Engineer: This site on a gammaproteobacterial glutaredoxin mixes charged side chains, exposed loop backbone and hydrophobic patches, so a binder has to cover greasy surface without stranding polar groups.

The target is: MIVKIYSTAICPYCERAKMLLEKRNIKYTEFKIDEDVKLFEEMLALSNGRRSVPQIFIDDQHIGGYDDLVDFDLDGGLKSDE

The starting 90-residue minibinder is: GPEEEVDLEELAGLSVEELAEFFENASEEQLARIAEALGLPEDVREKLLSMSPAERREMVEAEREEWEDMPGEQRVSQLRLTIMIWVKLN

Predicted complex (target, then binder):
């Protein structure tokens, strides 16, 4: 699976999302929107208007924020492919 | 502490309308304290201090869709992000 996370510095929920992915041994690409405003514009477009972080995408599907990632995990969606 | 002291937890407890009114009416000293408390870079701080009251209100109004449902811990980080992004886009 291809996992992308939009994040910023000083973001507890971003850190929690990354920790959950790492606990599941899932690699991800981090896009820091506080370092590049074009990444914020990209996140806004792909999330259909969400301005908060984190925003998580799995295989080009918008999962949502941290709470949504937790729900996705509870449904068994975060299985590392061995 | 002083009347001009800024408590980020108090700001995070405000509704979006109350926060917008706060930013619209904030003194230069209050804005400088917010910038320091949020750890804003110097260039972002300077721009925040130069914004008109109407611009500061408009900046906060952009958050109305998500703010009311956001936990207080997330609201503080969101406020920092809002200011960072607004300054770089405008």
């Amino acid at each position: 699976m291809i996992v992308k996370i939009y994040s910023t510095a000083i973001c507890p929920y971003c850190e929690r999302a990354k920790m959950l992915l790492e606990k599941r041994n899932i690699k991800y690409t981090e896009f820091k929107i506080d370092e590049d405003v074009k990444l914020f514009e990209e996140m806004l477009a792909l999330s259909n208007g969400r301005r908060s972080v984190p925003q998580i995408f799995i295989d080009d599907q918008h999962i949502g924020g941290y709470d949504d990632l937790v729900d996705f995990d509870l449904d068994g969606g975060l299985k590392s492919d061995e | 502490g002083p009347e001009e002291e800024v408590d980020l937890e108090e700001l995070a407890g405000l509704s979006v309308e109350e926060l917008a009114e706060f930013f619209e009416n904030a003194s230069e000293e209050q804005l400088a304290r917010i910038a320091e408390a949020l750890g804003l870079p110097e260039d972002v701080r300077e721009k925040l201090l130069s914004m008109s009251p109407a611009e500061r209100r408009e900046m906060v109004e952009a958050e109305r869709e998500e703010w009311e449902d956001m936990p207080g811990e997330q609201r503080v980080s969101q406020l920092r992000l809002t200011i960072m992004i607004w300054v770089k886009l405008n």

Analyst: Every structure and binding effect we discuss is a computational prediction, not a measurement. Each variant mutates the reference, meaning the best binder so far.

Engineer: Tell me whether A62L with R80Y binds better or worse than the start.

Analyst: Better, as predicted, so this becomes the reference. On binder helix 5, Leu62 packs against target Arg51, where alanine made a backbone hydrogen bond. On helix 6, Tyr80 trades a salt bridge to target Asp34 for a hydrogen bond and lies against Thr8, Ile10 and Asp34. Broader packing may outweigh the losses, which include binder Glu63's salt bridge.

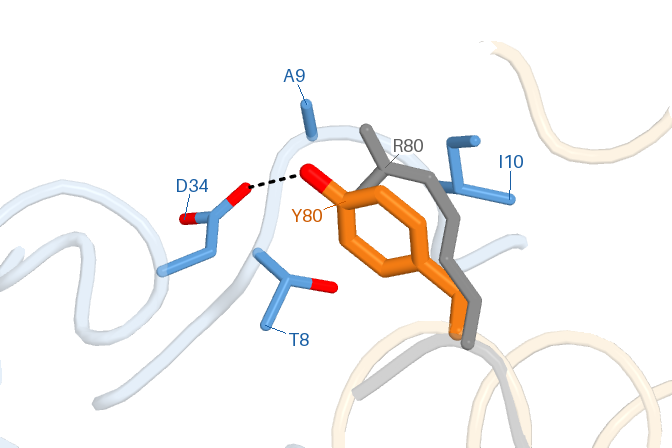
R80Y is shown by target Thr8, Ile10 and Asp34, with the old side chain gray, the new orange and the target blue. Only one of the repeated predictions is pictured each time, with dashes for its possible hydrogen bonds; the text counts only contacts that most of the models share.

Engineer: Does the E66A, E73V variant outperform the reference?

Analyst: No, it is predicted to underperform badly. The binder's glutamates formed salt bridges with target Arg50 and Arg16, and Glu66 also hydrogen-bonded to target Ser52 and the Arg51 backbone. Nonpolar side chains can do neither job.

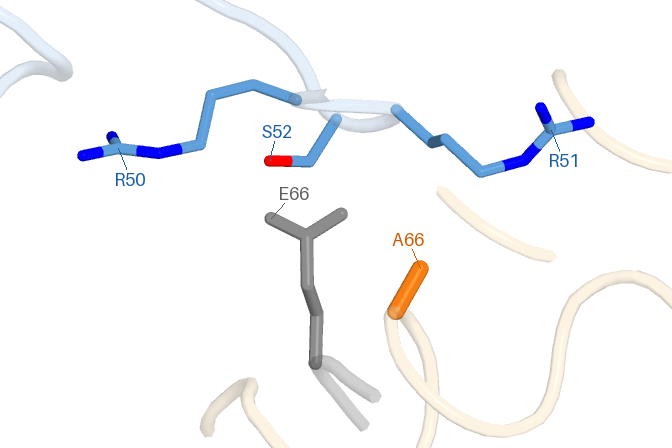
E66A is shown with target Arg50, Arg51 and Ser52.

Engineer: Do L62Y and E73Q render the binder less effective?

Analyst: Yes, less effective in the prediction. Binder Tyr62 still meets target Arg51, while Gln73 replaces the salt bridge to target Arg16 with a hydrogen bond and leaves Pro12. The missing charge may matter.

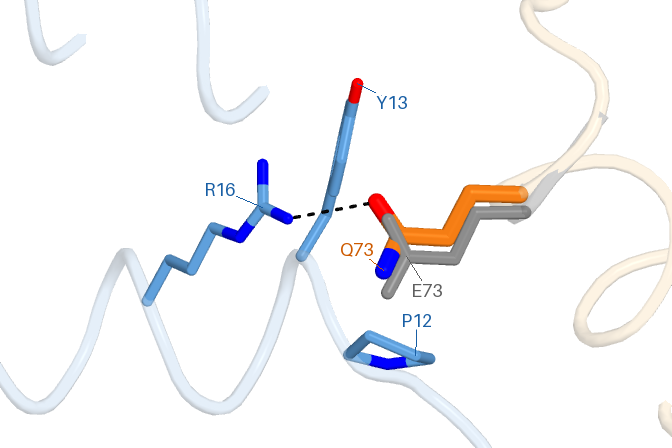
E73Q appears beside target Pro12, Tyr13 and Arg16.

Engineer: Can S50N with M84R be regarded as beneficial?

Analyst: No, the computed effect is detrimental. Binder position 50, on helix 4, makes no lasting target contact either way. Arg84 hydrogen-bonds to the backbone of target Asp34, a residue methionine only grazed, so the contacts don't explain the decline.

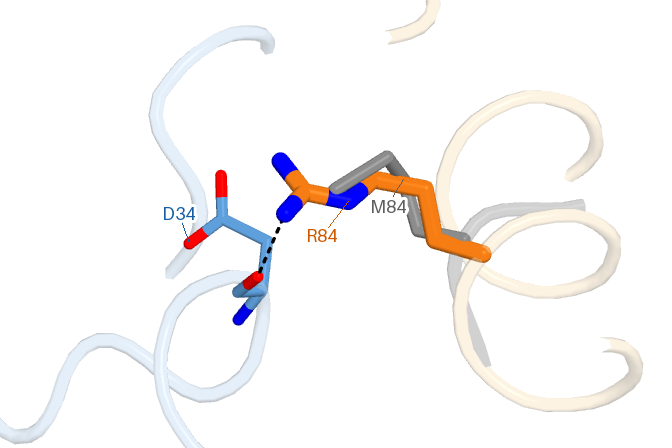
M84R is drawn with target Asp34.

Engineer: Is F23M with L89M harmful or helpful?

Analyst: Helpful, the prediction suggests, and both carry forward. Binder position 23, on helix 2, stays off the interface, and Met89 touches target Val37 as leucine did. Binder Glu63 regains its salt bridge to target Arg51, and Leu62 adds a backbone hydrogen bond there, so the benefit may be indirect.

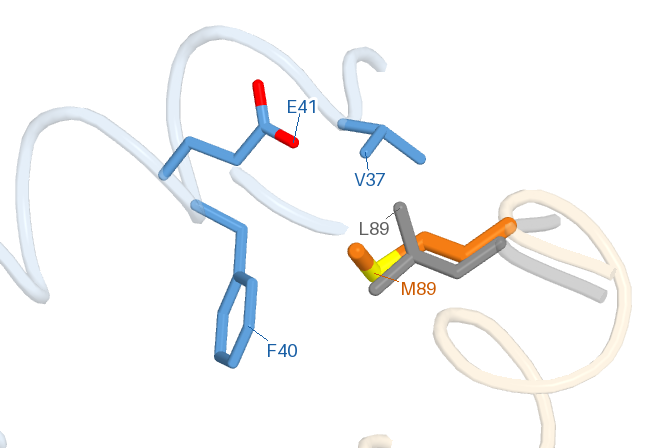
L89M is shown with target Val37, Phe40 and Glu41.

Engineer: Do Y80L and M89R leave binding better or worse?

Analyst: Far worse, by prediction, with no reliable placement of the binder. Leucine cannot make tyrosine's hydrogen bond to target Asp34, and arginine brings charge toward hydrophobic Val37. Either could be responsible.

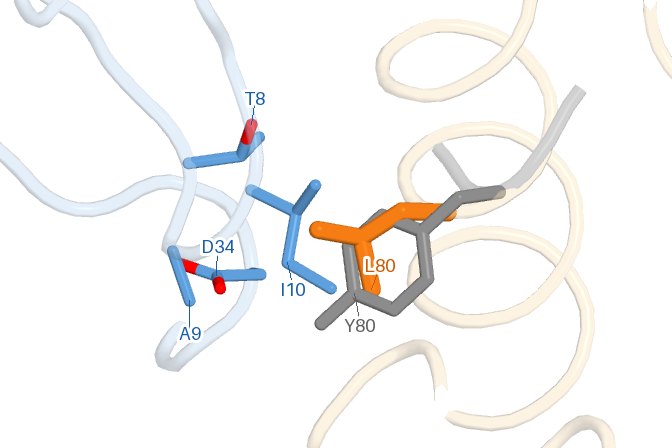
The Y80L site appears with target Thr8, Ile10 and Asp34.

Engineer: Does the S77F, I85W variant outperform the reference?

Analyst: No, its modelled binding is much poorer. Binder Phe77 gives up serine's hydrogen bond to the target's Ile10 backbone. Trp85 spreads beyond target Phe40 to Asp34, Asp36 and Val37, while binder Glu73 loses its salt bridge. The added bulk may unseat helix 6.

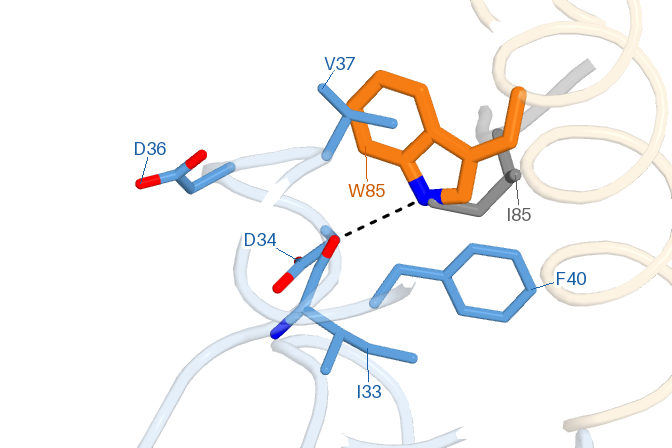
I85W is drawn with target Ile33, Asp34, Asp36, Val37 and Phe40.

Engineer: Do L62A and M89K make the binder less effective?

Analyst: Yes, predicted binding falls. Binder Ala62 hardly reaches target Arg51, where leucine packed and made a backbone hydrogen bond. Lys89 still touches target Val37, but its charge probably suits that surface less than methionine does.

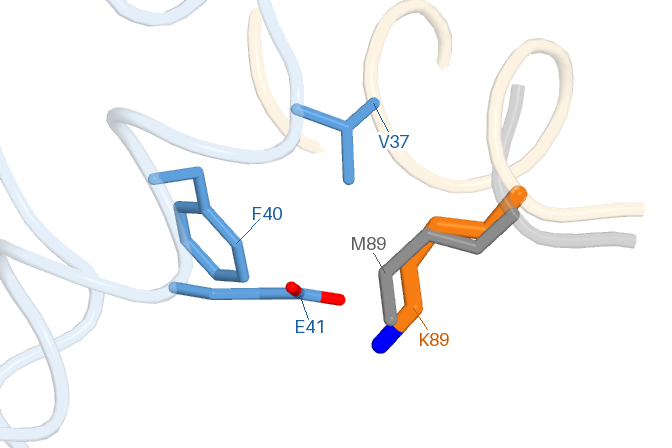
M89K appears beside target Val37, Phe40 and Glu41.

Engineer: Can E63F with Y80R be considered beneficial?

Analyst: No, it is predicted to be strongly detrimental. Binder Phe63 rests against target Arg51 without glutamate's salt bridge. Arg80 recovers its original bridge to target Asp34 but loses tyrosine's packing there. Binder Glu66 also loses its hydrogen bond to the target's Ser52 side chain.

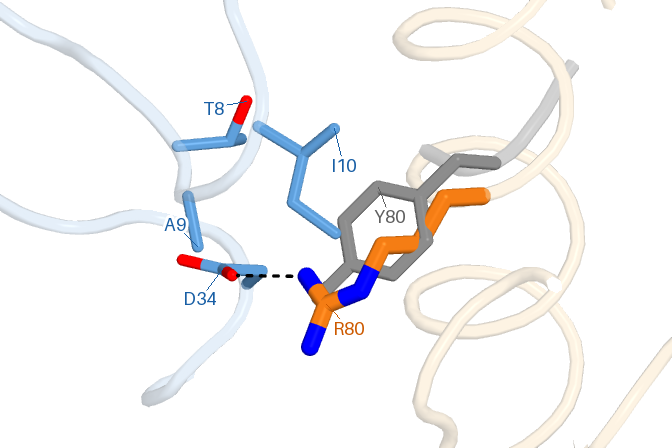
Y80R is shown with target Thr8, Ile10 and Asp34.

Engineer: Is Q74F with M89R harmful or helpful?

Analyst: Very harmful in the prediction, which finds no convincing bound arrangement. Phenylalanine cannot reproduce binder Gln74's hydrogen bond to the target's Val53 backbone. Arg89 also featured in the earlier unplaced variant, so both mutations are suspect.

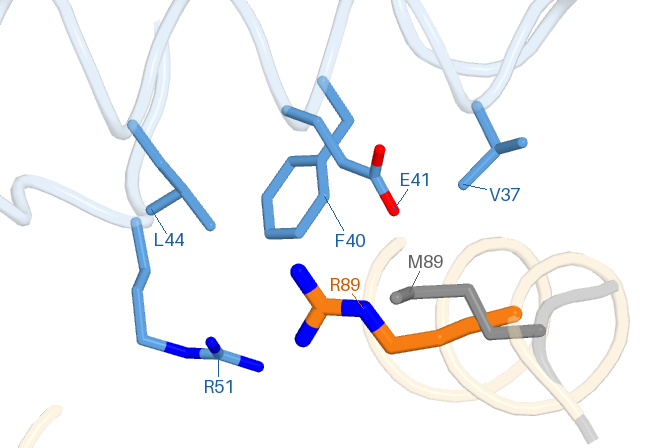
The M89R site is drawn with target Val37, Phe40 and Glu41.

Engineer: Tell me whether E63D with Q74L binds better or worse.

Analyst: Much worse, as modelled. Binder Asp63 keeps the salt bridge to target Arg51. Leu74 still lies against target Tyr13 but loses the Val53 backbone bond, making it the likelier cause.

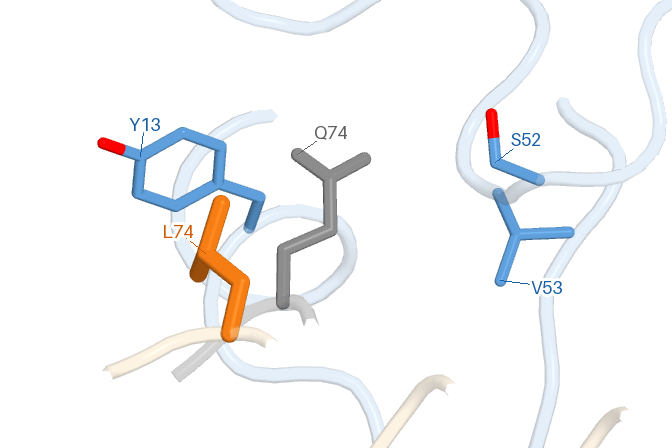
Q74L appears with target Tyr13, Ser52 and Val53.

Engineer: Does the L38F, T82A variant outperform the reference?

Analyst: Yes, it is predicted to, and it becomes the reference. From binder helix 3, Phe38 packs against target Ile10, which leucine only brushed. Ala82 gives up a marginal contact with target Arg51. Fuller hydrophobic cover plausibly helps, though neither mutation is tested alone.

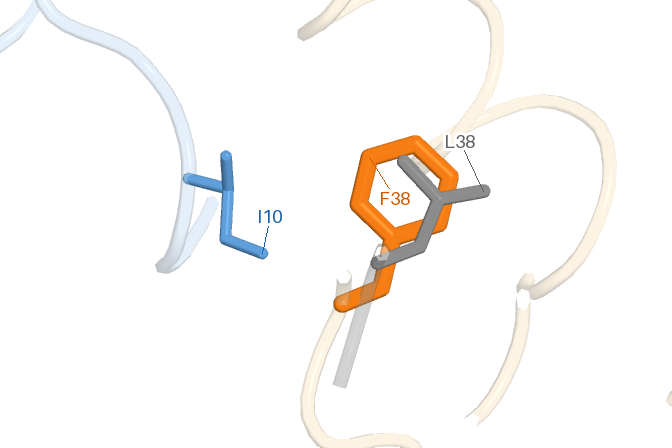
L38F is shown beside target Ile10.

Engineer: Do P71I and Y80I render the binder less effective?

Analyst: Yes, far less by prediction, and its position becomes uncertain. The binder loses the loop proline that lay against target Tyr13 and the tyrosine spanning target Thr8, Ile10 and Asp34. Both loop rigidity and aromatic cover may matter.

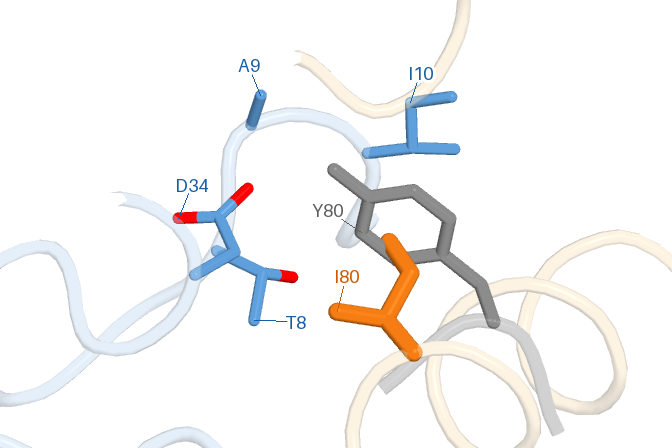
The Y80I site is shown with target Thr8, Ile10 and Asp34.

Engineer: Can E73L with Q74V be regarded as beneficial?

Analyst: No, computed binding drops sharply. Binder Leu73 loses glutamate's hold on target Pro12 and Arg16. Val74 retains target Tyr13 but cannot bond to the Val53 backbone. This end of helix 6 seems to need polar groups.

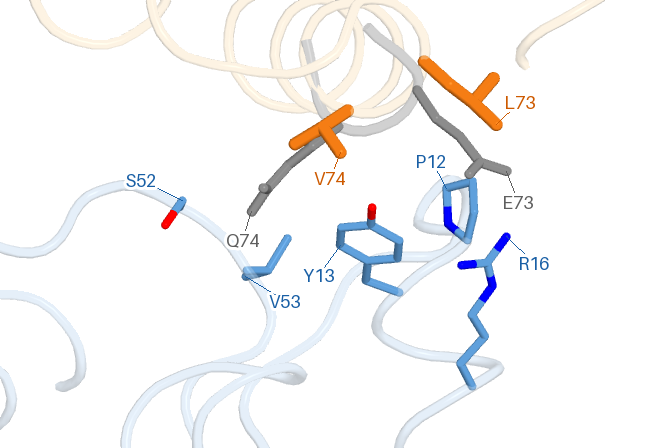
Q74V and E73L appear with target Pro12, Tyr13, Arg16 and Val53.

Engineer: Is M84H with I85Y harmful or helpful?

Analyst: Markedly harmful, the prediction says. Binder His84 adds a hydrogen bond to the target's Asp34 backbone, and Tyr85 reaches target Val37 as well as Phe40. Those gains don't explain the result, but binder Met89 loses contact with Phe40, which may indicate crowding.

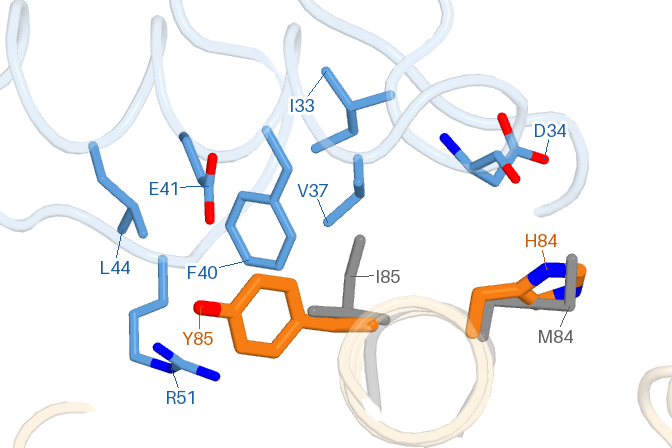
I85Y and M84H are drawn with target Asp34, Val37 and Phe40.

Engineer: Do L62W and E66Q leave binding better or worse?

Analyst: Far worse, as computed. Binder Trp62 keeps target Arg51 and reaches Phe40. Gln66 merely leans on Arg51, without glutamate's salt bridge to target Arg50 or its hydrogen bonds to that loop. Similar shape apparently cannot replace the carboxylate.

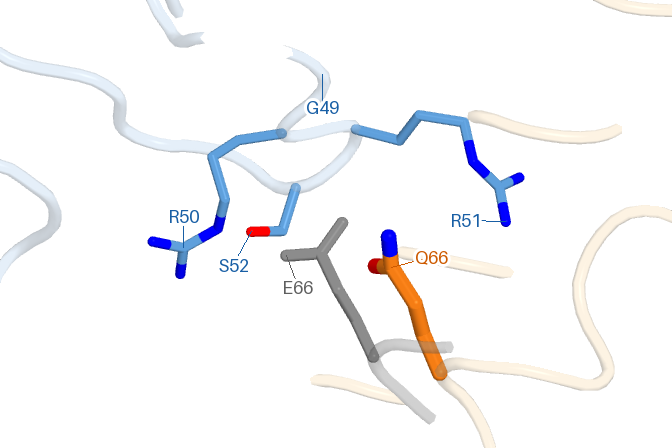
E66Q is shown with target Arg50, Arg51 and Ser52.

Engineer: Which design is best overall?

Analyst: The one carrying F23M, L38F, A62L, R80Y, T82A and L89M. It is predicted to bind far better than the start, with a confidently modelled interface.

Its sequence is: GPEEEVDLEELAGLSVEELAEFMENASEEQLARIAEAFGLPEDVREKLLSMSPAERREMVELEREEWEDMPGEQRVSQLYLAIMIWVKMN

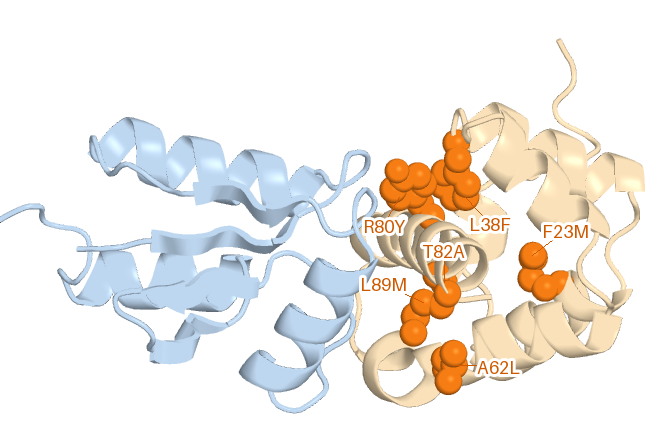
The final complex shows the target pale blue, the binder pale orange and the mutated side chains as orange spheres.

Engineer: What does this target want from a binder?

Analyst: The predictions favor acidic residues at binder positions 63, 66 and 73, facing target Arg51, Arg50 and Arg16 respectively. They also favor side chains that hydrogen-bond to exposed target backbone, as binder Glu66, Gln74, Ser77 and Gln78 do.

For packing, they favor binder Phe38 and Tyr80 over target Ile10, leucine at 62 against target Arg51, and proline at 71 against target Tyr13. Moderately sized hydrophobic residues, binder Leu81, Ile85 and Met89, cover the target surface around Ile33, Val37 and Phe40.

Because the mutations come in pairs, individual preferences remain inferences. Still, the predictions argue against removing the polar anchors, placing positive charge at binder position 89, or putting large aromatics at 77 and 85, even when they add contacts.